Side-chain changes in a nanobody designed against a Treponema transposase/invertase

The target is a Treponema transposase/invertase of the TIGR01784 family, possibly a single domain of it.

Target sequence: MTLEQEIKLAAKHAAQEAAEKASKEAYEKGYKEAEKEKELAVKNNARKFKESGVSVEIISKCTGLSLEEVQNL

Starting nanobody, numbered sequentially along the chain: QVQLQESGGGLVQPGGSLRLSCAASGSSISLYVVGWYRQAPGKQREPVAISLDGDIAAYAEPVKGRFTISRDNAQNKVYLQMNSLKPEDTAVYYCWLRDKASREDSWGQGTQVTVSS

Computed backbone of the complex, before any changes:
Amino acid sequence: MTLEQEIKLAAKHAAQEAAEKASKEAYEKGYKEAEKEKELAVKNNARKFKESGVSVEIISKCTGLSLEEVQNL
Amino acid sequence: QVQLQESGGGLVQPGGSLRLSCAASGSSISLYVVGWYRQAPGKQREPVAISLDGDIAAYAEPVKGRFTISRDNAQNKVYLQMNSLKPEDTAVYYCWLRDKASREDSWGQGTQVTVSS
């Protein structure tokens, strides 16, 4: 294998490693965004219960949100 | 005034299932937040599950993933499906409705659930 062929192979390996790293980072970002959306949905449902007259204590016990979090909704 | 009658309680082995029903009369359950509470011997009555119209429901942490609240507005009934029952679930279970407009609560008489080997 010539020196030029070895340089091209090393460049392919570096590009593959860069692509794999970028793919992992995109997956982890997507996972964190999905978790944030789930937390917002819990808070939105808690707000609907609060607007319907359910006490903050009941909402806290049934959602896992703290009393302070429910009070600030 | 809405009146509530629970049914479906009983004795069941750990890991078993029960389905509680709550028949409402005198008013439409669509006007209410609906839910279930339970009271174990010597403890305070605690919320188990609550529901609004549509698919909005919330569950106390000890029952999350095992219990499912549902309602049938046409038959004027509320249900609690209880799966994977544990001895810690032993309690009197109460149907609960809160009027969305007046904020007044209505309670059933309770149904006993006993989970024991």

All structures and binding outcomes here are computational estimates, and none has been measured.

The first candidate carries Ile50→Ala in the binder's CDR2, where isoleucine packs against target residues Phe49, Ile58 and Cys62. This variant is expected to bind far less avidly than the parent sequence, the best design so far. No reliable bound arrangement emerges. Alanine's methyl group is probably too small to fill this hydrophobic patch, and Ile50 stays.

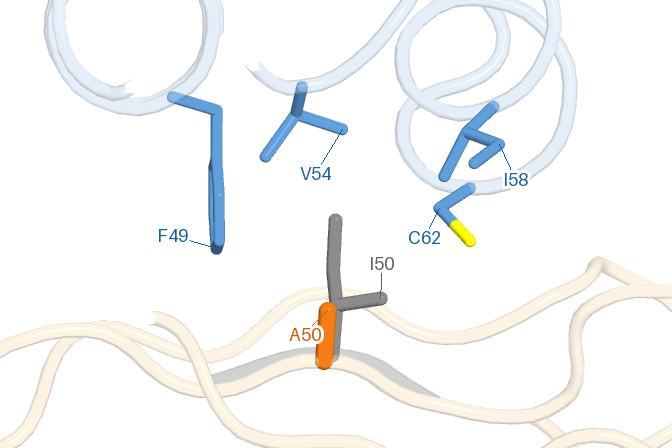
Ile50→Ala is shown with the old side chain in gray, the new one in orange, and target residues Phe49, Val54, Ile58 and Cys62 in blue. These views use one predicted model apiece and draw its polar contacts as dashes; the text counts only contacts that most of the models share.

Ile56→Gln, also in CDR2, replaces a side chain lying against the target's Asn45, Lys48 and Phe49. The result is predicted to be a much worse binder, and it cannot be placed on the target with confidence. A flexible side chain ending in a polar amide may be a poor substitute for compact hydrocarbon beside the phenylalanine ring. Ile56 is retained.

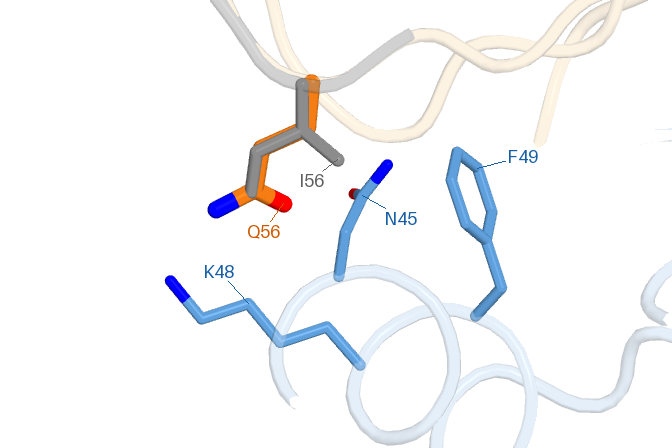
Ile56→Gln is shown with target residues Asn45, Lys48 and Phe49.

In CDR3, Arg103→Gly removes a side chain that rests on Gly53 in a target loop. The variant is predicted to bind about as tightly as the parent sequence. Glycine makes no persistent contact with the target, which suggests that the arginine contributes little in this setting. The change is not carried forward.

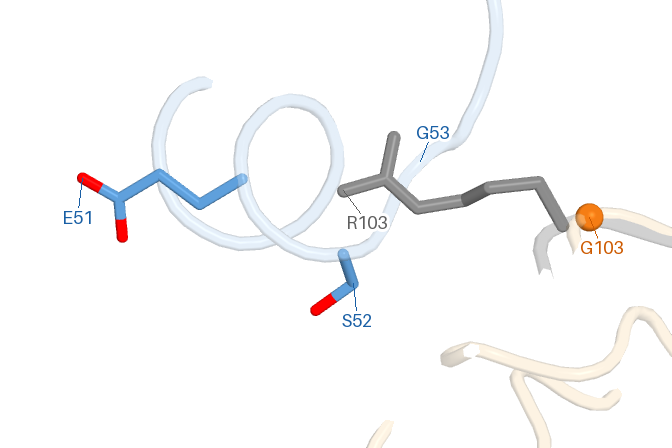
Arg103→Gly is shown with target residues Glu51, Ser52 and Gly53.

The next change, Val33→Ala, falls in CDR1, where valine touches the target's Phe49 and Val54. Introducing it sharply lowers the predicted affinity and leaves no dependable model of the complex. Removing valine's methyl branches probably opens a gap against these nonpolar side chains, so Val33 remains.

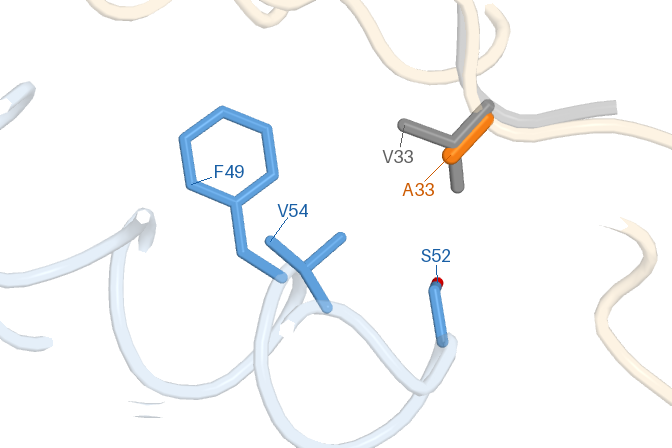
Val33→Ala is shown with target residues Phe49, Ser52 and Val54.

Arg98→Asn alters a CDR3 residue that forms a hydrogen bond to the backbone of target Gly53. Compared with the parent sequence, the computed outcome is strongly negative for binding. The bound position becomes uncertain. Asparagine can also donate hydrogen bonds, but it is short and uncharged, so lost reach or lost charge may be responsible. The change is discarded.

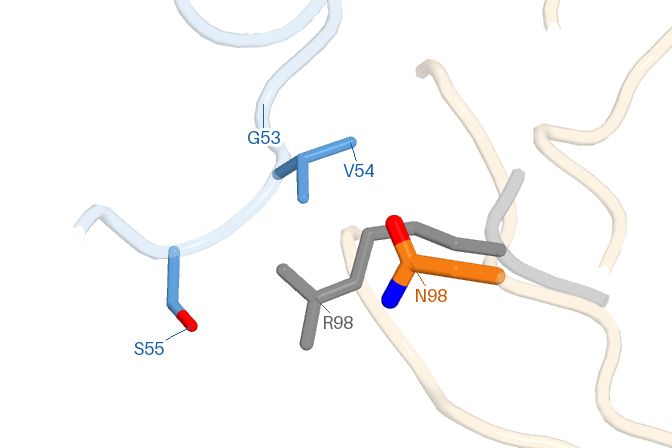
Arg98→Asn is shown with target residues Gly53, Val54 and Ser55.

With Ile50→Thr, the binder residue facing the target's Phe49, Ile58 and Cys62 changes again. This change severely compromises predicted affinity, and no convincing complex is obtained. Threonine branches at the β-carbon as isoleucine does, but it is smaller and bears a hydroxyl group. Branching alone seems insufficient on this nonpolar surface, and the parent sequence stands.

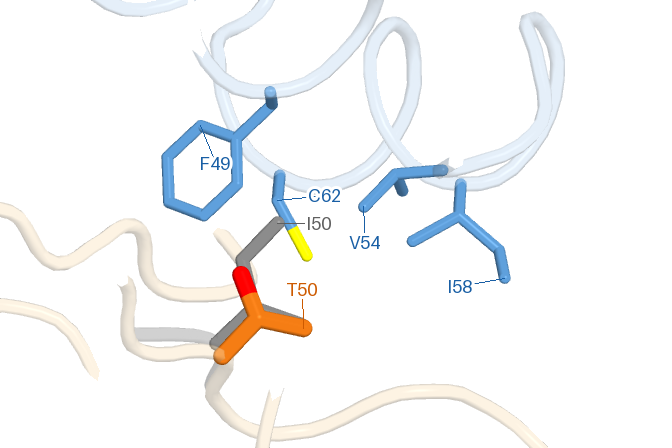
Ile50→Thr is shown with target residues Phe49, Val54, Ile58 and Cys62.

Ser51→Arg replaces a CDR2 residue that only grazes target Phe49. The variant is predicted to bind more avidly than the parent sequence. Arginine also just brushes Phe49, so the contacts do not explain the gain. This candidate becomes the parent sequence, and Arg51 is carried forward.

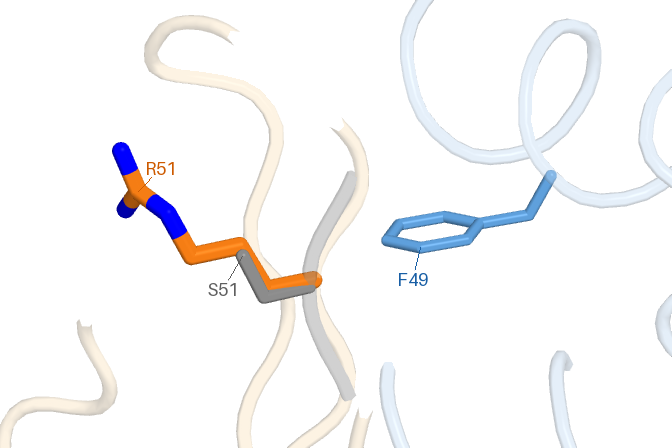
Ser51→Arg is shown with target residue Phe49.

On this background, Arg98→Lys exchanges the binder side chain that hydrogen-bonds to the backbone of target Gly53. The candidate is expected to be a better binder. Lysine packs along the target's Gly53 and Val54 in place of that bond. The binder's framework also gains contact with target Ile58 through Tyr37 and Pro47, the latter a contact seen in the starting design too.

Unlike asparagine, lysine preserves a long chain and a positive charge, and its slimmer tip may let the surfaces settle together more closely. The parent sequence now carries both Arg51 and Lys98.

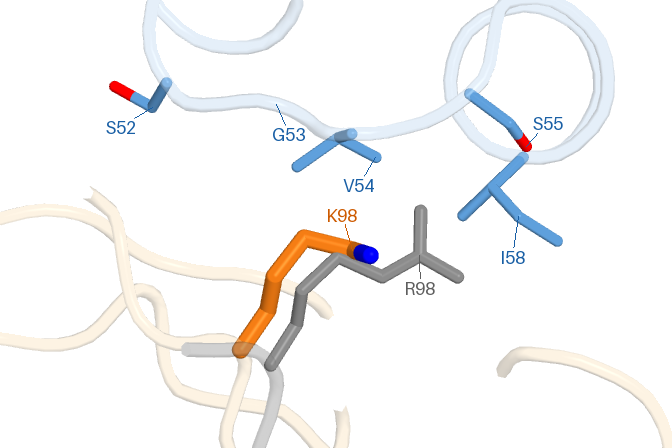
Arg98→Lys is shown with target residues Ser52, Gly53, Val54, Ser55 and Ile58.

Ile50→Phe puts an aromatic ring where the binder's isoleucine meets target Phe49, Ile58 and Cys62. This variant is predicted to bind less tightly than the parent sequence. The ring keeps those partners and also reaches target Val54, yet touching more of the target does not ensure a better fit. Its flat, rigid bulk may suit the space poorly, and Ile50 is kept.

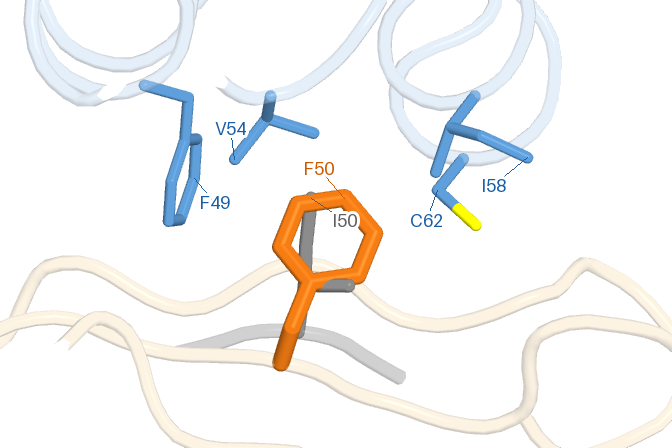
Ile50→Phe is shown with target residues Phe49, Val54, Ile58 and Cys62.

Lys100→Asn shortens a CDR3 side chain that lies against target Ser52. Introducing this change greatly lowers the expected affinity. Asparagine still touches Ser52, but binder Lys98 loses target Val54, and binder Arg103 loses target Gly53. The lysine's length or charge may help position CDR3 as a whole against the target loop. Lys100 stays.

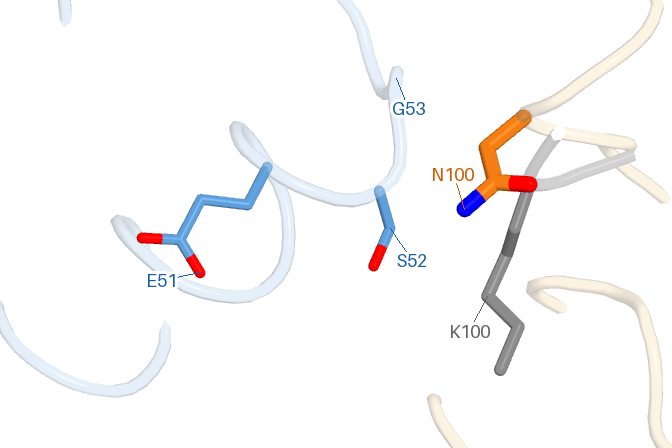
Lys100→Asn is shown with target residues Glu51, Ser52 and Gly53.

Leu52→Ala trims a CDR2 residue that packs against the target's Lys48 and Phe49. Against the parent sequence, the computed effect on binding is negative. Alanine keeps Phe49 but no longer reaches Lys48, while binder Trp96 gains contact with target Val54. That addition apparently cannot make up for leucine's packing along the hydrocarbon part of the lysine, and Leu52 is retained.

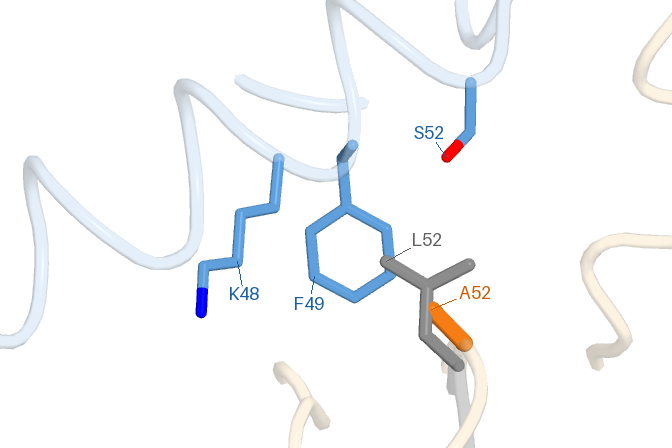
Leu52→Ala is shown with target residues Lys48, Phe49 and Ser52.

Ile56→Met substitutes an unbranched chain for the binder isoleucine that touches target Asn45, Lys48 and Phe49. The change compromises predicted affinity. Methionine holds on to Asn45 and Lys48 but loses Phe49. Since both side chains are hydrophobic, shape is the likely issue, with a branch near the backbone helping to reach the ring. The parent sequence is unchanged.

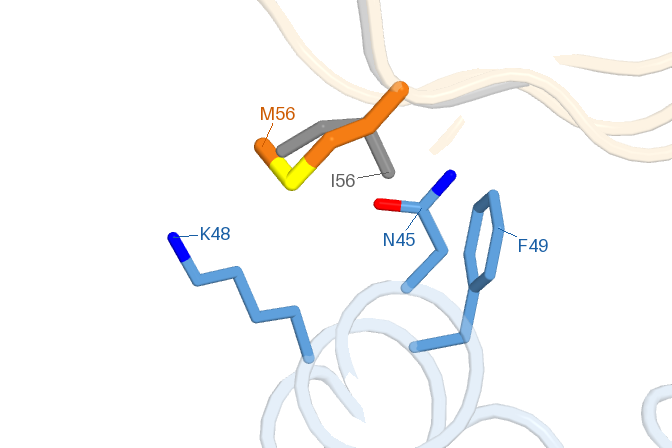
Ile56→Met is shown with target residues Asn45, Lys48 and Phe49.

Val33→Leu lengthens the CDR1 side chain that meets target Phe49 and Val54. This variant is expected to bind far less avidly than the parent sequence. Leucine keeps both partners, but the binder's Lys98 and Lys100 lose contact with the target's Val54 and Ser52, respectively. The extra bulk may push CDR3 out of place. Together with the alanine result, this suggests a narrow size tolerance, and Val33 stays.

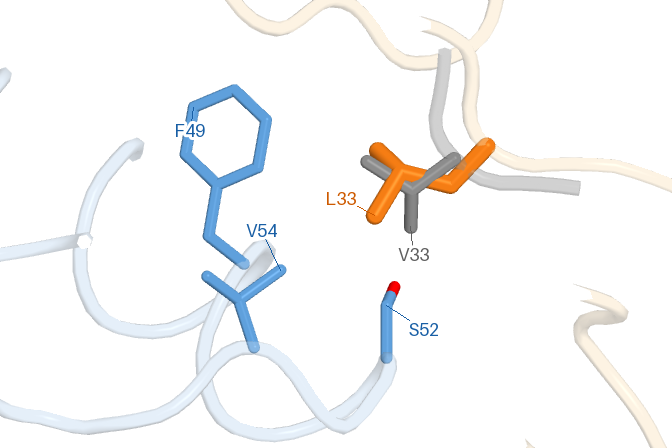
Val33→Leu is shown with target residues Phe49, Ser52 and Val54.

Ile56→Phe brings a ring to the binder position beside target Asn45, Lys48 and Phe49. The result is modelled as a worse binder. Like methionine, phenylalanine touches Asn45 and Lys48 but misses Phe49. The backbone of binder Ala57 gains a hydrogen bond to target Asn45, which seems not to repay the lost packing. The change is set aside.

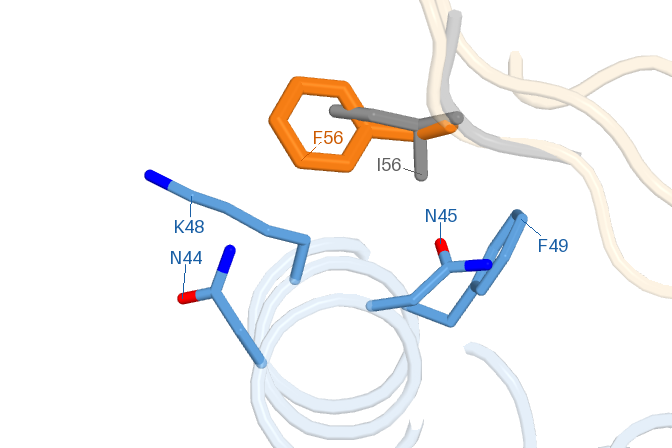
Ile56→Phe is shown with target residues Asn44, Asn45, Lys48 and Phe49.

Leu52→Phe enlarges the binder side chain lying on target Lys48 and Phe49. The variant is predicted to bind much less tightly than the parent sequence. Both contacts persist, but their surroundings rearrange. Binder Trp96 meets target Val54, and binder Lys98 hydrogen-bonds to the backbone of target Gly53, while the binder's Ala58 and Lys100 lose the target's Phe49 and Ser52, respectively. The ring may shift how the binder sits, so Leu52 remains.

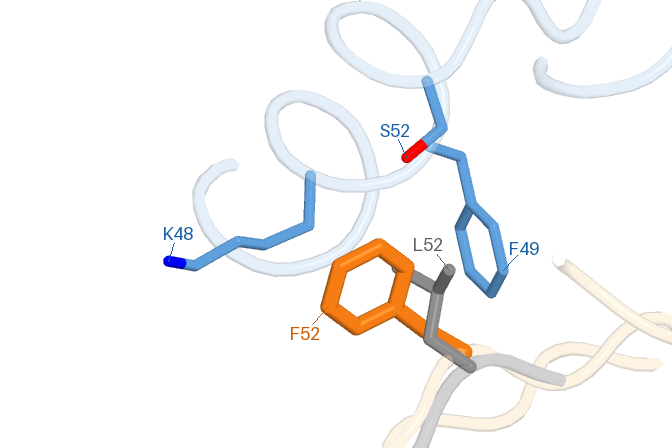
Leu52→Phe is shown with target residues Lys48, Phe49 and Ser52.

Ile56→Val takes one carbon from the binder side chain that contacts target Asn45, Lys48 and Phe49. Introducing it keeps the predicted affinity about level. Valine preserves all these contacts, and it shares with isoleucine the nonpolar β-branch that glutamine, methionine and phenylalanine lack. That shape appears to matter more than the extra carbon. With no clear gain, Ile56 is kept.

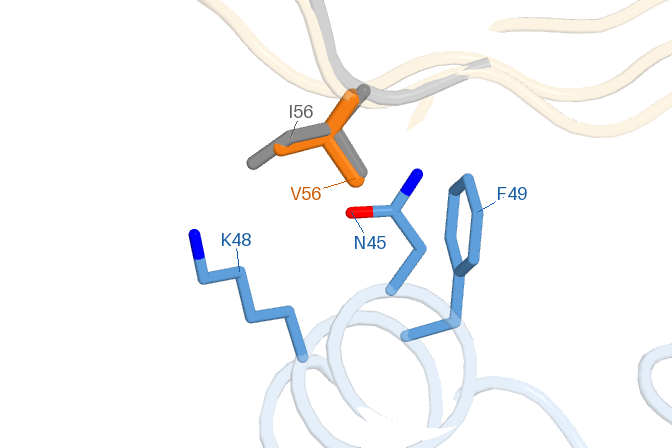
Ile56→Val is shown with target residues Asn45, Lys48 and Phe49.

Ile50→Val makes the same small deletion where the binder packs against target Phe49, Ile58 and Cys62. Relative to the parent sequence, the computed outcome is strongly negative for binding. Valine keeps Phe49 and Cys62 but falls short of Ile58, and binder Val33 loses target Phe49. The carbon that is dispensable at position 56 seems necessary here to span the patch, and Ile50 is retained.

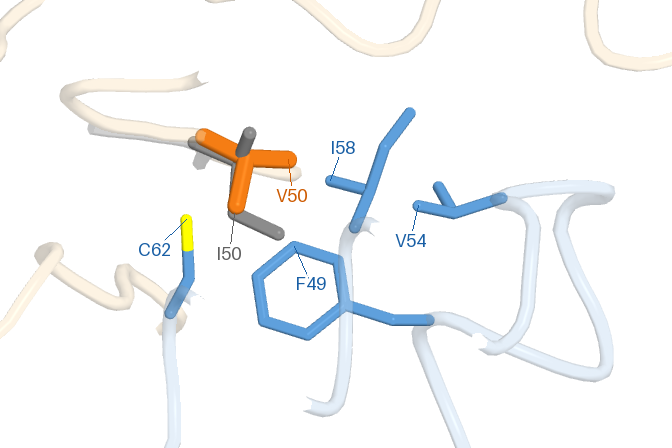
Ile50→Val is shown with target residues Phe49, Val54, Ile58 and Cys62.

The best design overall carries Ser51→Arg/Arg98→Lys. It is predicted to bind far better than the starting nanobody, although confidence in its modelled interface is only moderate.

Final sequence: QVQLQESGGGLVQPGGSLRLSCAASGSSISLYVVGWYRQAPGKQREPVAIRLDGDIAAYAEPVKGRFTISRDNAQNKVYLQMNSLKPEDTAVYYCWLKDKASREDSWGQGTQVTVSS

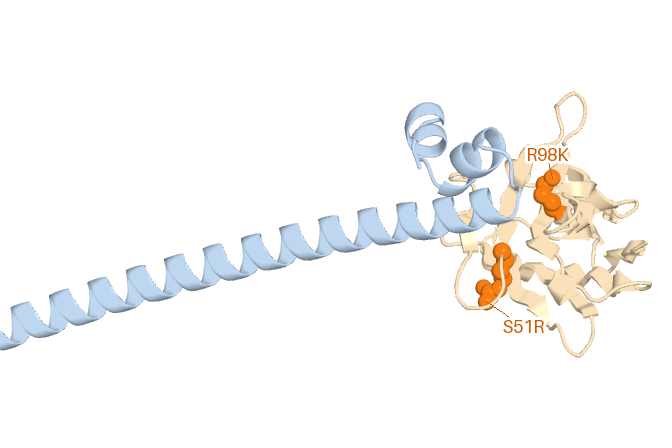
The final complex is shown with the target in pale blue, the binder in pale orange, and the side chains introduced by Ser51→Arg/Arg98→Lys as orange spheres.

For this target, the predictions favor closely fitted aliphatic side chains around its Phe49 and the neighboring Val54, Ile58 and Cys62. The binder does best with valine at 33, isoleucine at 50 and leucine at 52, where both smaller and larger replacements fare worse. Position 56 favors a nonpolar β-branched residue, either isoleucine or valine. The binder's Tyr37, Pro47 and Ala58 extend the packing, and the backbone of its Tyr59 hydrogen-bonds to that of target Cys62, though these positions are not varied here.

Along the target's Ser52, Gly53 and Val54, the predictions favor long, positively charged side chains at binder positions 98 and 100, with lysine preferred to arginine at 98. Binder position 103 appears more tolerant, and arginine is favored over serine at 51 for reasons the contacts leave open. The changes to avoid are asparagine at 98 or 100, aromatic rings at 50, 52 or 56, polar residues at 50 or 56, methionine at 56, and shrinking or enlarging the side chains at 33, 50 and 52.